Engineer: The target is methylated-DNA--protein-cysteine methyltransferase, from candidate-phylum bacteria: MNKKSFKDKVLEIVANIPKGSTMTYKEVAIAAKSPRAFRAVGTIMAHNFNPKIPCHRVIKSSGQIGNYNRGGERKKQAILKQEKAI

The starting nanobody is: QVQLQESGGGLVQPGGSLRLSCAASGFLFSIHAMSWVRQAPGEGREWVSYINFIGDRTYYADSVKGRFTIARDNVKNTLYLLMDSLKSDDTAVYYCARLRRAFIDGRMEIGPDVWGQGTQVTVSS

Modelled complex:
Amino acid sequence: MNKKSFKDKVLEIVANIPKGSTMTYKEVAIAAKSPRAFRAVGTIMAHNFNPKIPCHRVIKSSGQIGNYNRGGERKKQAILKQEKAI
Amino acid sequence: QVQLQESGGGLVQPGGSLRLSCAASGFLFSIHAMSWVRQAPGEGREWVSYINFIGDRTYYADSVKGRFTIARDNVKNTLYLLMDSLKSDDTAVYYCARLRRAFIDGRMEIGPDVWGQGTQVTVSS
């Protein structure tokens, strides 16, 4: 029985993105069964400070890195390069 | 531990059919695109088919188009390859592969990051 909130689904999905891989905000929304809610995914990522949730692995559909609440776009890009995800 | 395990291979006559299965464990299967890849003796690995994580986009190598069908069951964490009208050229070890997505030089790159052990398919008269 699916009783998880949208936020909980998003966090679970993002927690499971492996090192070296990315998903887009739109893909996370689709995986969370709310395909139109990709802006809400962005808001959830912006407010998540739990370091066990790899929010840096979620990027824009364009391939642009996007912002990162734990050090900005430059930090996010550096982590992704180290993970070989970019 | 992340694992992919193929089954369903075997010996079949030309024109026959087989269904391959790939059981996934140790990771969230439903967020990964998947592929089948095959390798004939003495050959390099040849991509066969792709399915996105939802299951609503599929692609095939020209050599198998119209004869093979890729499918997935995200509840059972299983990937399938339905092979019809098999030919001797289809003889190979068939591998299930989990795909990663990376953006390299501004382009999305999709490639295997986890492989199964393979299952042998032999098509002979």

Analyst: All structures and binding effects here are computed, not measured.

Engineer: Numbering each chain sequentially, the first step makes p.Ile31Thr and p.Phe103Tyr in the binder. Ile31 in CDR1 touches target Asn16, Ile17 and Met23. Phe103 in CDR3 meets target Ile59 and Gly63 and shares a backbone hydrogen bond with Ala85. How does affinity compare with our starting reference?

Analyst: It is predicted to fall far short, so the reference stays. No reliable binding pose emerges. Both substitutions add a hydroxyl at largely nonpolar contacts, which may be costly, but either could be responsible.

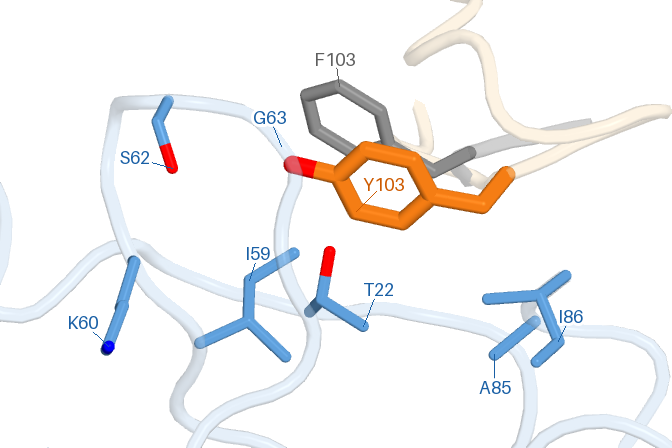
Binder p.Phe103Tyr, with the old side chain gray and the new one orange, near target Ile59, Gly63 and Ala85 in blue. Throughout, dashed lines are the polar contacts of just the one model drawn; the discussion ignores those that don't recur across predictions.

Engineer: Binder Leu28 in CDR1 rests against target Asn16. After p.Leu28Met, is binding tighter or weaker?

Analyst: Tighter, the prediction suggests, and this becomes the reference. Met28 keeps target Asn16 and also reaches Glu12 and Ile13. Its longer, flexible side chain probably follows that helix further than branched leucine can.

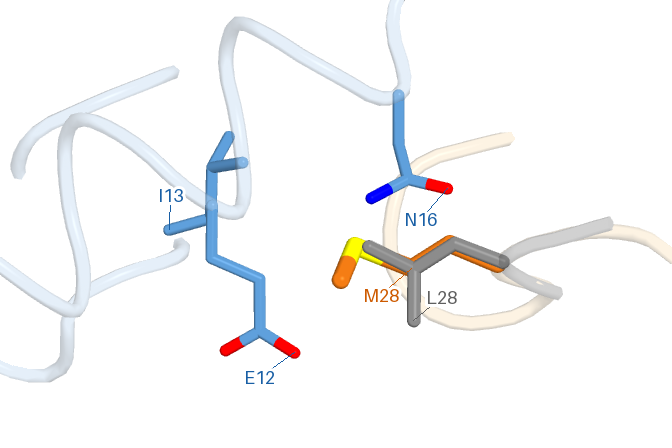
Binder p.Leu28Met beside target Glu12, Ile13 and Asn16.

Engineer: Binder His32 in CDR1 touches target Pro18, while Ile110 in CDR3 has no consistent target contact. Do p.His32Ile and p.Ile110Tyr compromise binding?

Analyst: No, they improve predicted binding, and both carry forward. Ile32 still meets target Pro18, Tyr110 finds no lasting partner, and binder Phe53 loses target Ile30. Isoleucine may suit the nonpolar proline ring better, though the contacts don't clearly explain the gain.

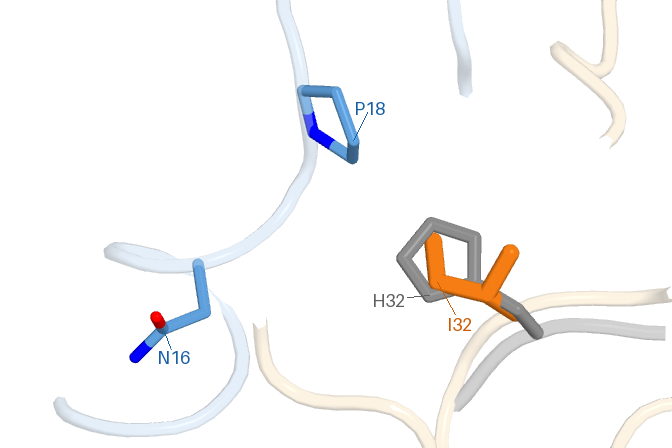
Binder p.His32Ile near target Asn16 and Pro18.

Engineer: Next come p.Phe53Lys and p.Ala102Trp. Phe53 in CDR2 now lies against target Met23, Glu27 and Ala31, and Ala102 in CDR3 against target Ala85. How does this variant compare?

Analyst: Its predicted affinity is far below the reference, so neither is kept. The binder cannot be placed with confidence. Lysine may be a poor replacement for an aromatic face, or tryptophan may be too bulky beside target Ala85.

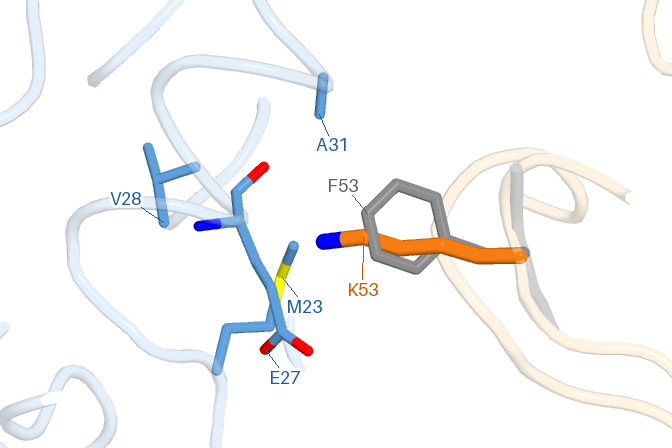
Binder p.Phe53Lys, laid onto the earlier design's pose, with target Met23, Glu27 and Ala31.

Engineer: Binder Met28 covers target Glu12, Ile13 and Asn16. Arg101 in CDR3 forms a salt bridge with target Glu27, and its backbone hydrogen-bonds to target Ser21 and Thr22. After p.Met28Thr and p.Arg101Asn, does the binder hold more or less tightly?

Analyst: Much less tightly, by prediction, and the reference stands. There is no dependable pose to inspect. Both side chains are shorter and asparagine is uncharged, so lost helix packing and a lost salt bridge are both plausible.

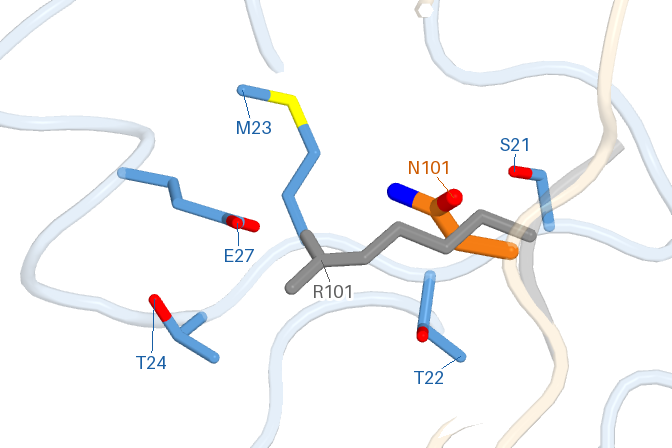
Binder p.Arg101Asn with target Ser21, Thr22 and Glu27.

Engineer: In CDR3, Ala102 touches target Ala85, and binder Gly111 makes no regular contact. Do p.Ala102Leu and p.Gly111Glu weaken binding?

Analyst: No, computed binding improves, making this the reference. Leu102 still sits on target Ala85, and Glu111 gains no stable partner there. Leucine may bury more nonpolar surface, or glutamate may influence the loop's shape; this step cannot separate them.

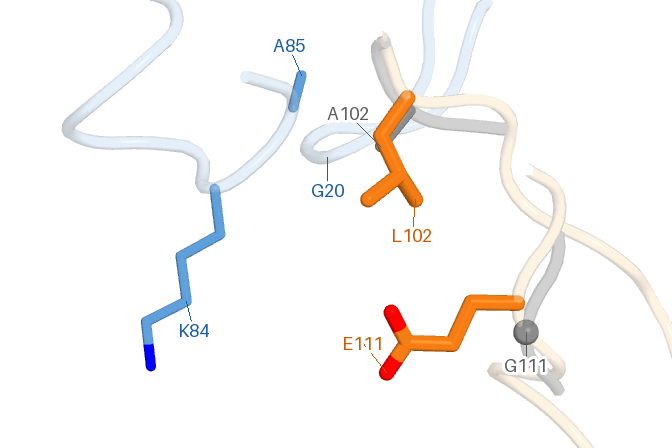
Binder p.Ala102Leu and p.Gly111Glu with target Gly20, Lys84 and Ala85.

Engineer: In CDR2, Phe53 contacts target Met23, Glu27 and Ala31, and its neighbour Ile54 contacts target Ile30. How does affinity fare with p.Phe53Asn and p.Ile54Trp?

Analyst: It is predicted to fall far short, and both are dropped. Trp54 reaches target Glu27 and Ile30, but Asn53 disengages, and binder Ile31 loses a contact it had with target Ile13. Extra bulk next door apparently cannot replace the phenyl ring against the helix.

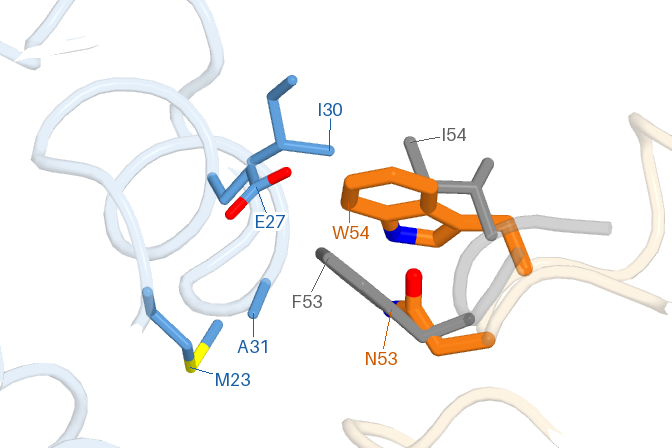
Binder p.Phe53Asn and p.Ile54Trp with target Met23, Glu27, Ile30 and Ala31.

Engineer: Arg100 in CDR3 hydrogen-bonds to the backbone of target Gly20 and Lys84, while binder Arg101 engages target Ser21, Thr22 and Glu27. After p.Arg100His and p.Arg101Trp, is binding stronger or weaker?

Analyst: Far weaker in the prediction, so the reference is unchanged. No convincing complex forms. Rigid rings probably cannot reproduce the reach, charge and hydrogen bonding of the arginines, although each substitution's share is unknown.

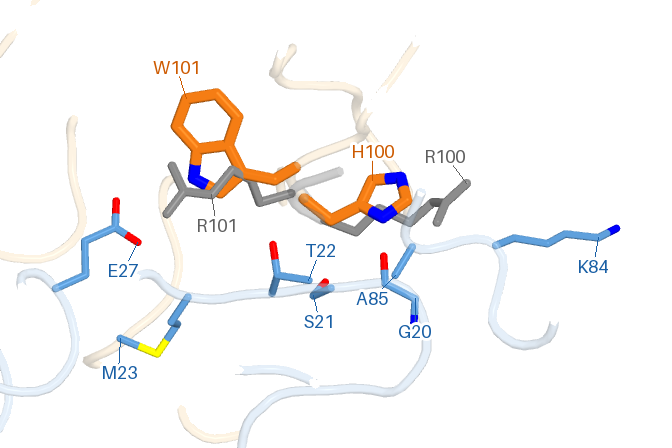
Binder p.Arg100His and p.Arg101Trp with target Gly20, Thr22, Glu27 and Lys84.

Engineer: Binder Ile54 leans on target Ile30. Does p.Ile54Leu compromise binding?

Analyst: No, predicted binding roughly matches the reference, which keeps Ile54. Leucine touches the same target Ile30, suggesting that this hydrophobic contact is fairly indifferent to where the side chain branches.

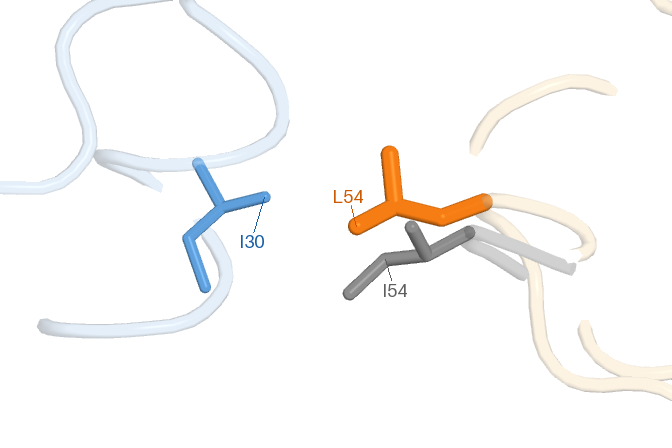
Binder p.Ile54Leu beside target Ile30.

Engineer: Binder Ile31 sits among target Ile13, Asn16, Ile17 and Met23, and Arg98 in CDR3 lies against target Pro18. How does a variant with p.Ile31Trp and p.Arg98Ile compare?

Analyst: Its expected affinity is far lower, so we keep the reference. Its placement is too uncertain to assign contacts. Tryptophan may overfill the space that isoleucine occupies, and the shorter Ile98 may not reach the proline.

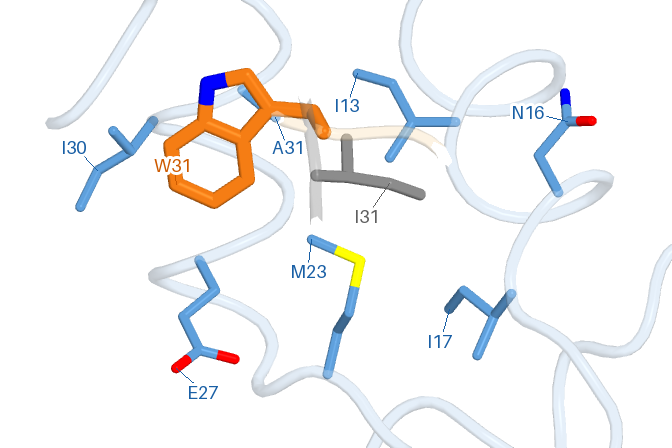
Binder p.Ile31Trp with target Ile13, Asn16, Ile17 and Met23.

Engineer: Binder Ile32 and Arg98 both touch target Pro18. After p.Ile32Leu and p.Arg98Gln, is the grip tighter or looser?

Analyst: Looser, as modelled, and neither carries forward. Leu32 retains target Pro18, but Gln98 no longer holds it, and binder Ile31 loses target Ile13. Arginine's long side chain may help cover the proline, though leucine could also be shifting CDR1.

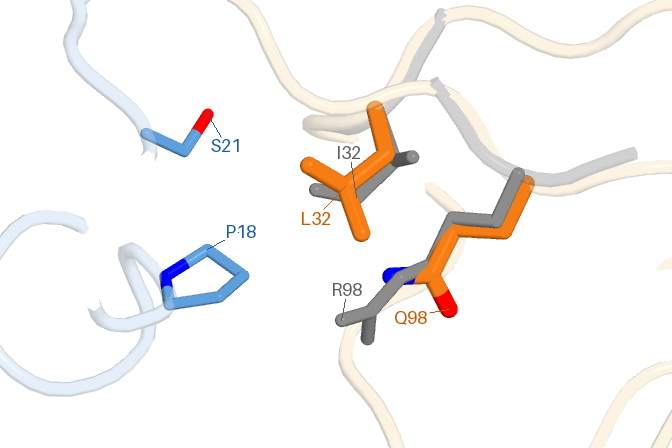
Binder p.Ile32Leu and p.Arg98Gln near target Pro18 and Ser21.

Engineer: Binder Ile54 touches target Ile30, and binder Phe103 meets target Ile59 and Gly63, with a backbone bond to Ala85. Do p.Ile54Val and p.Phe103Ile impair binding?

Analyst: No, they are a predicted improvement and enter the reference. Val54 only grazes target Ile30. Ile103 keeps the backbone bond and target Ile59, trading Gly63 for Ile86. Binder Arg101 adds a hydrogen bond to target Thr22, and binder Met108 gains target Thr24. CDR3 may be seating more closely, but neither substitution is tested alone.

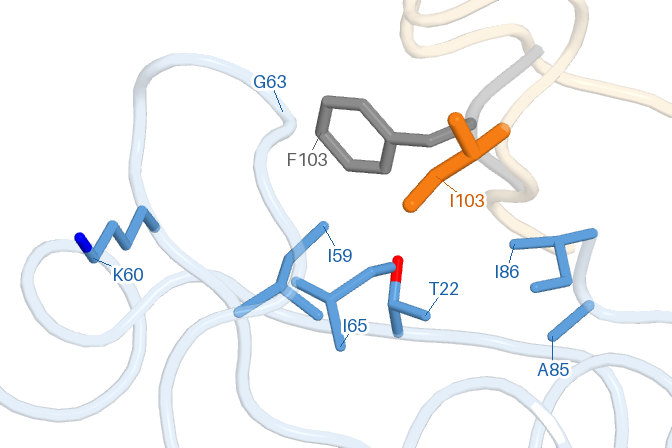
Binder p.Phe103Ile with target Ile59, Gly63, Ala85 and Ile86.

Engineer: Binder Ile31 contacts target Ile13, Asn16, Ile17 and Met23, while binder Phe53 now spans target Met23, Glu27, Ile30 and Ala31. Where do p.Ile31Leu and p.Phe53Met leave affinity?

Analyst: Far below the reference, by prediction, so both are set aside. Leu31 misses target Ile17, and Met53 misses target Ala31. Binder Met28 also loses target Ile13, and binder Arg101 its added bond to target Thr22. Both replacements are hydrophobic, so shape seems to matter at one or both sites.

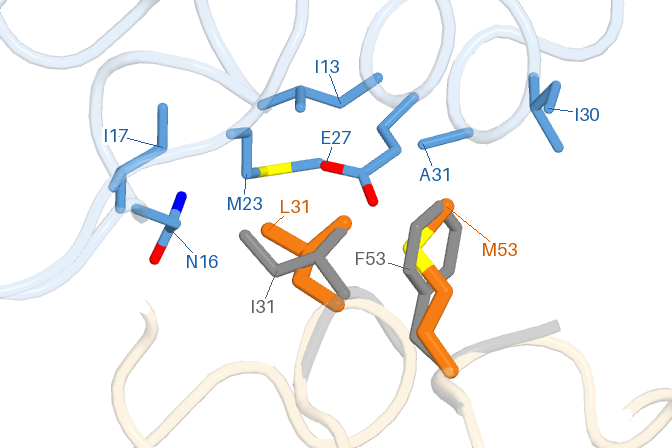
Binder p.Ile31Leu and p.Phe53Met with target Ile13, Ile17, Met23 and Ala31.

Engineer: Ser30 in CDR1 has no persistent target contact. Binder Ile103 touches target Ile59 and Ile86 and bonds to the Ala85 backbone. After p.Ser30Met and p.Ile103Thr, is binding stronger or weaker?

Analyst: Apparently neither; predicted binding is about the same, and the reference stays. Met30 reaches target Ala31, while Thr103 keeps the backbone bond but loses its packing. Binder Ile31, Arg100 and Met108 lose target Ile13, Ser21 and Ile59, respectively. The new contact may offset those losses, or all may matter little.

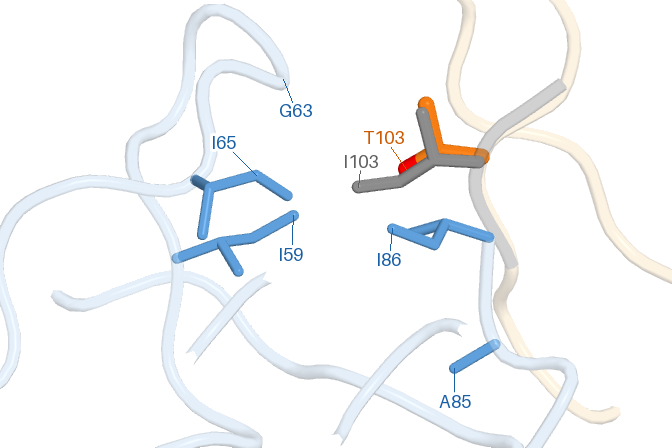
Binder p.Ile103Thr with target Ile59, Ala85 and Ile86.

Engineer: Binder Arg101 bonds to target Ser21 and Thr22 and pairs with Glu27, while binder Leu102 rests on target Ala85. Do p.Arg101Gln and p.Leu102Asp compromise binding?

Analyst: Yes, severely in the prediction, and neither is retained. Gln101 keeps the backbone bonds, but the salt bridge becomes a hydrogen bond. Asp102 leaves target Ala85 and only brushes Lys84. Binder Arg100 loses its bonds to target Gly20 and Lys84, and binder Met28 loses target Glu12. Removing a positive charge while putting a negative one at a nonpolar contact probably unsettles CDR3.

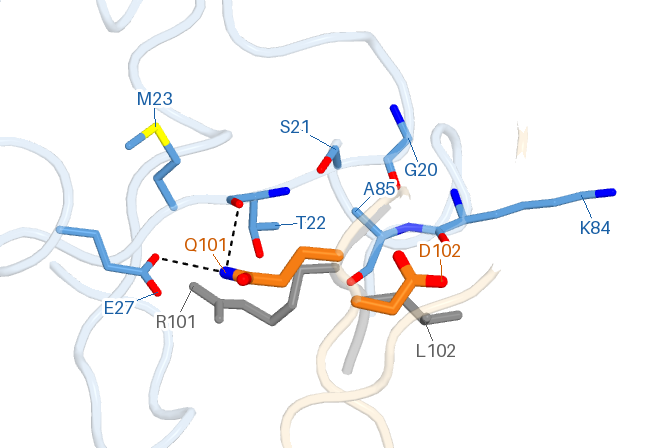
Binder p.Arg101Gln and p.Leu102Asp with target Thr22, Glu27, Lys84 and Ala85.

Engineer: Binder Val54 skims target Ile30. Binder Arg100 touches target Ser21 and bonds to the backbone of Gly20 and Lys84. How do p.Val54Ile and p.Arg100Glu compare with the reference?

Analyst: They fall far short in computed affinity, so the reference holds. Ile54 restores packing against target Ile30. Glu100 keeps target Ser21 but loses the hydrogen bonds, and binder Met28 loses target Glu12. Since earlier references carried Ile54, glutamate is the likelier cause: it cannot donate hydrogen bonds to backbone carbonyls.

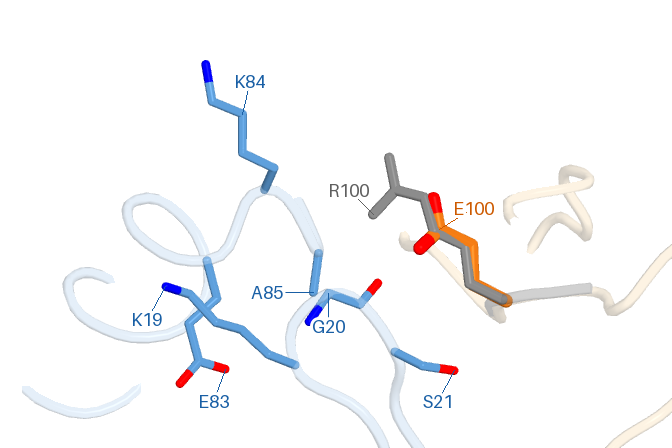
Binder p.Arg100Glu with target Gly20, Ser21 and Lys84.

Engineer: Which design ranks best overall?

Analyst: The one carrying p.Leu28Met, p.His32Ile, p.Ile54Val, p.Ala102Leu, p.Phe103Ile, p.Ile110Tyr and p.Gly111Glu. It has a confidently modelled interface and is predicted to bind far better than the start: QVQLQESGGGLVQPGGSLRLSCAASGFMFSIIAMSWVRQAPGEGREWVSYINFVGDRTYYADSVKGRFTIARDNVKNTLYLLMDSLKSDDTAVYYCARLRRLIIDGRMEYEPDVWGQGTQVTVSS

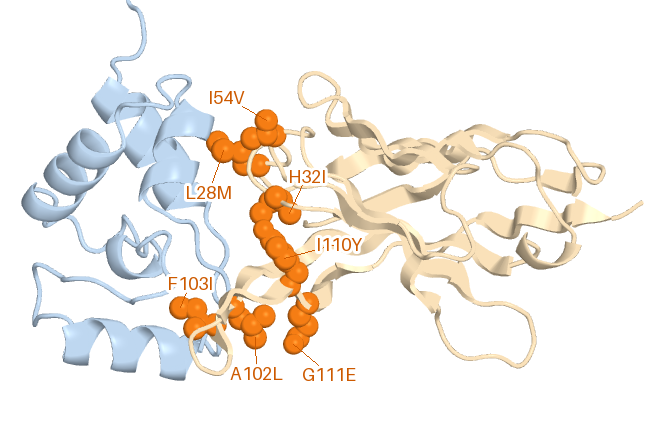
The whole final complex, with the target pale blue, the binder pale orange and side chains that differ from the start as orange spheres.

Engineer: What does this target want from a binder?

Analyst: The predictions favor closely fitted hydrophobic groups on and around its helices: Met28 along target Glu12, Ile13 and Asn16, Ile31 against target Ile17 and Met23, and Phe53 across target Met23 and the Glu27 to Ala31 helix. Binder Ile32 and Arg98 cover target Pro18.

Along the target's loops, they favor Arg100 donating hydrogen bonds to the backbone of target Gly20 and Lys84, and Arg101 pairing its backbone with target Thr22 and its charge with Glu27. Nonpolar Leu102 and Ile103 then meet target Ala85, Ile86 and Ile59. Binder position 54 accepts several aliphatic residues, and 103 may tolerate threonine with its backbone bond intact.

They disfavor variants that replace these arginines, change the size, shape or polarity of binder Ile31 and Phe53, or put aspartate or tryptophan at 102. Those warnings all come from paired substitutions, so each position's individual cost remains an inference.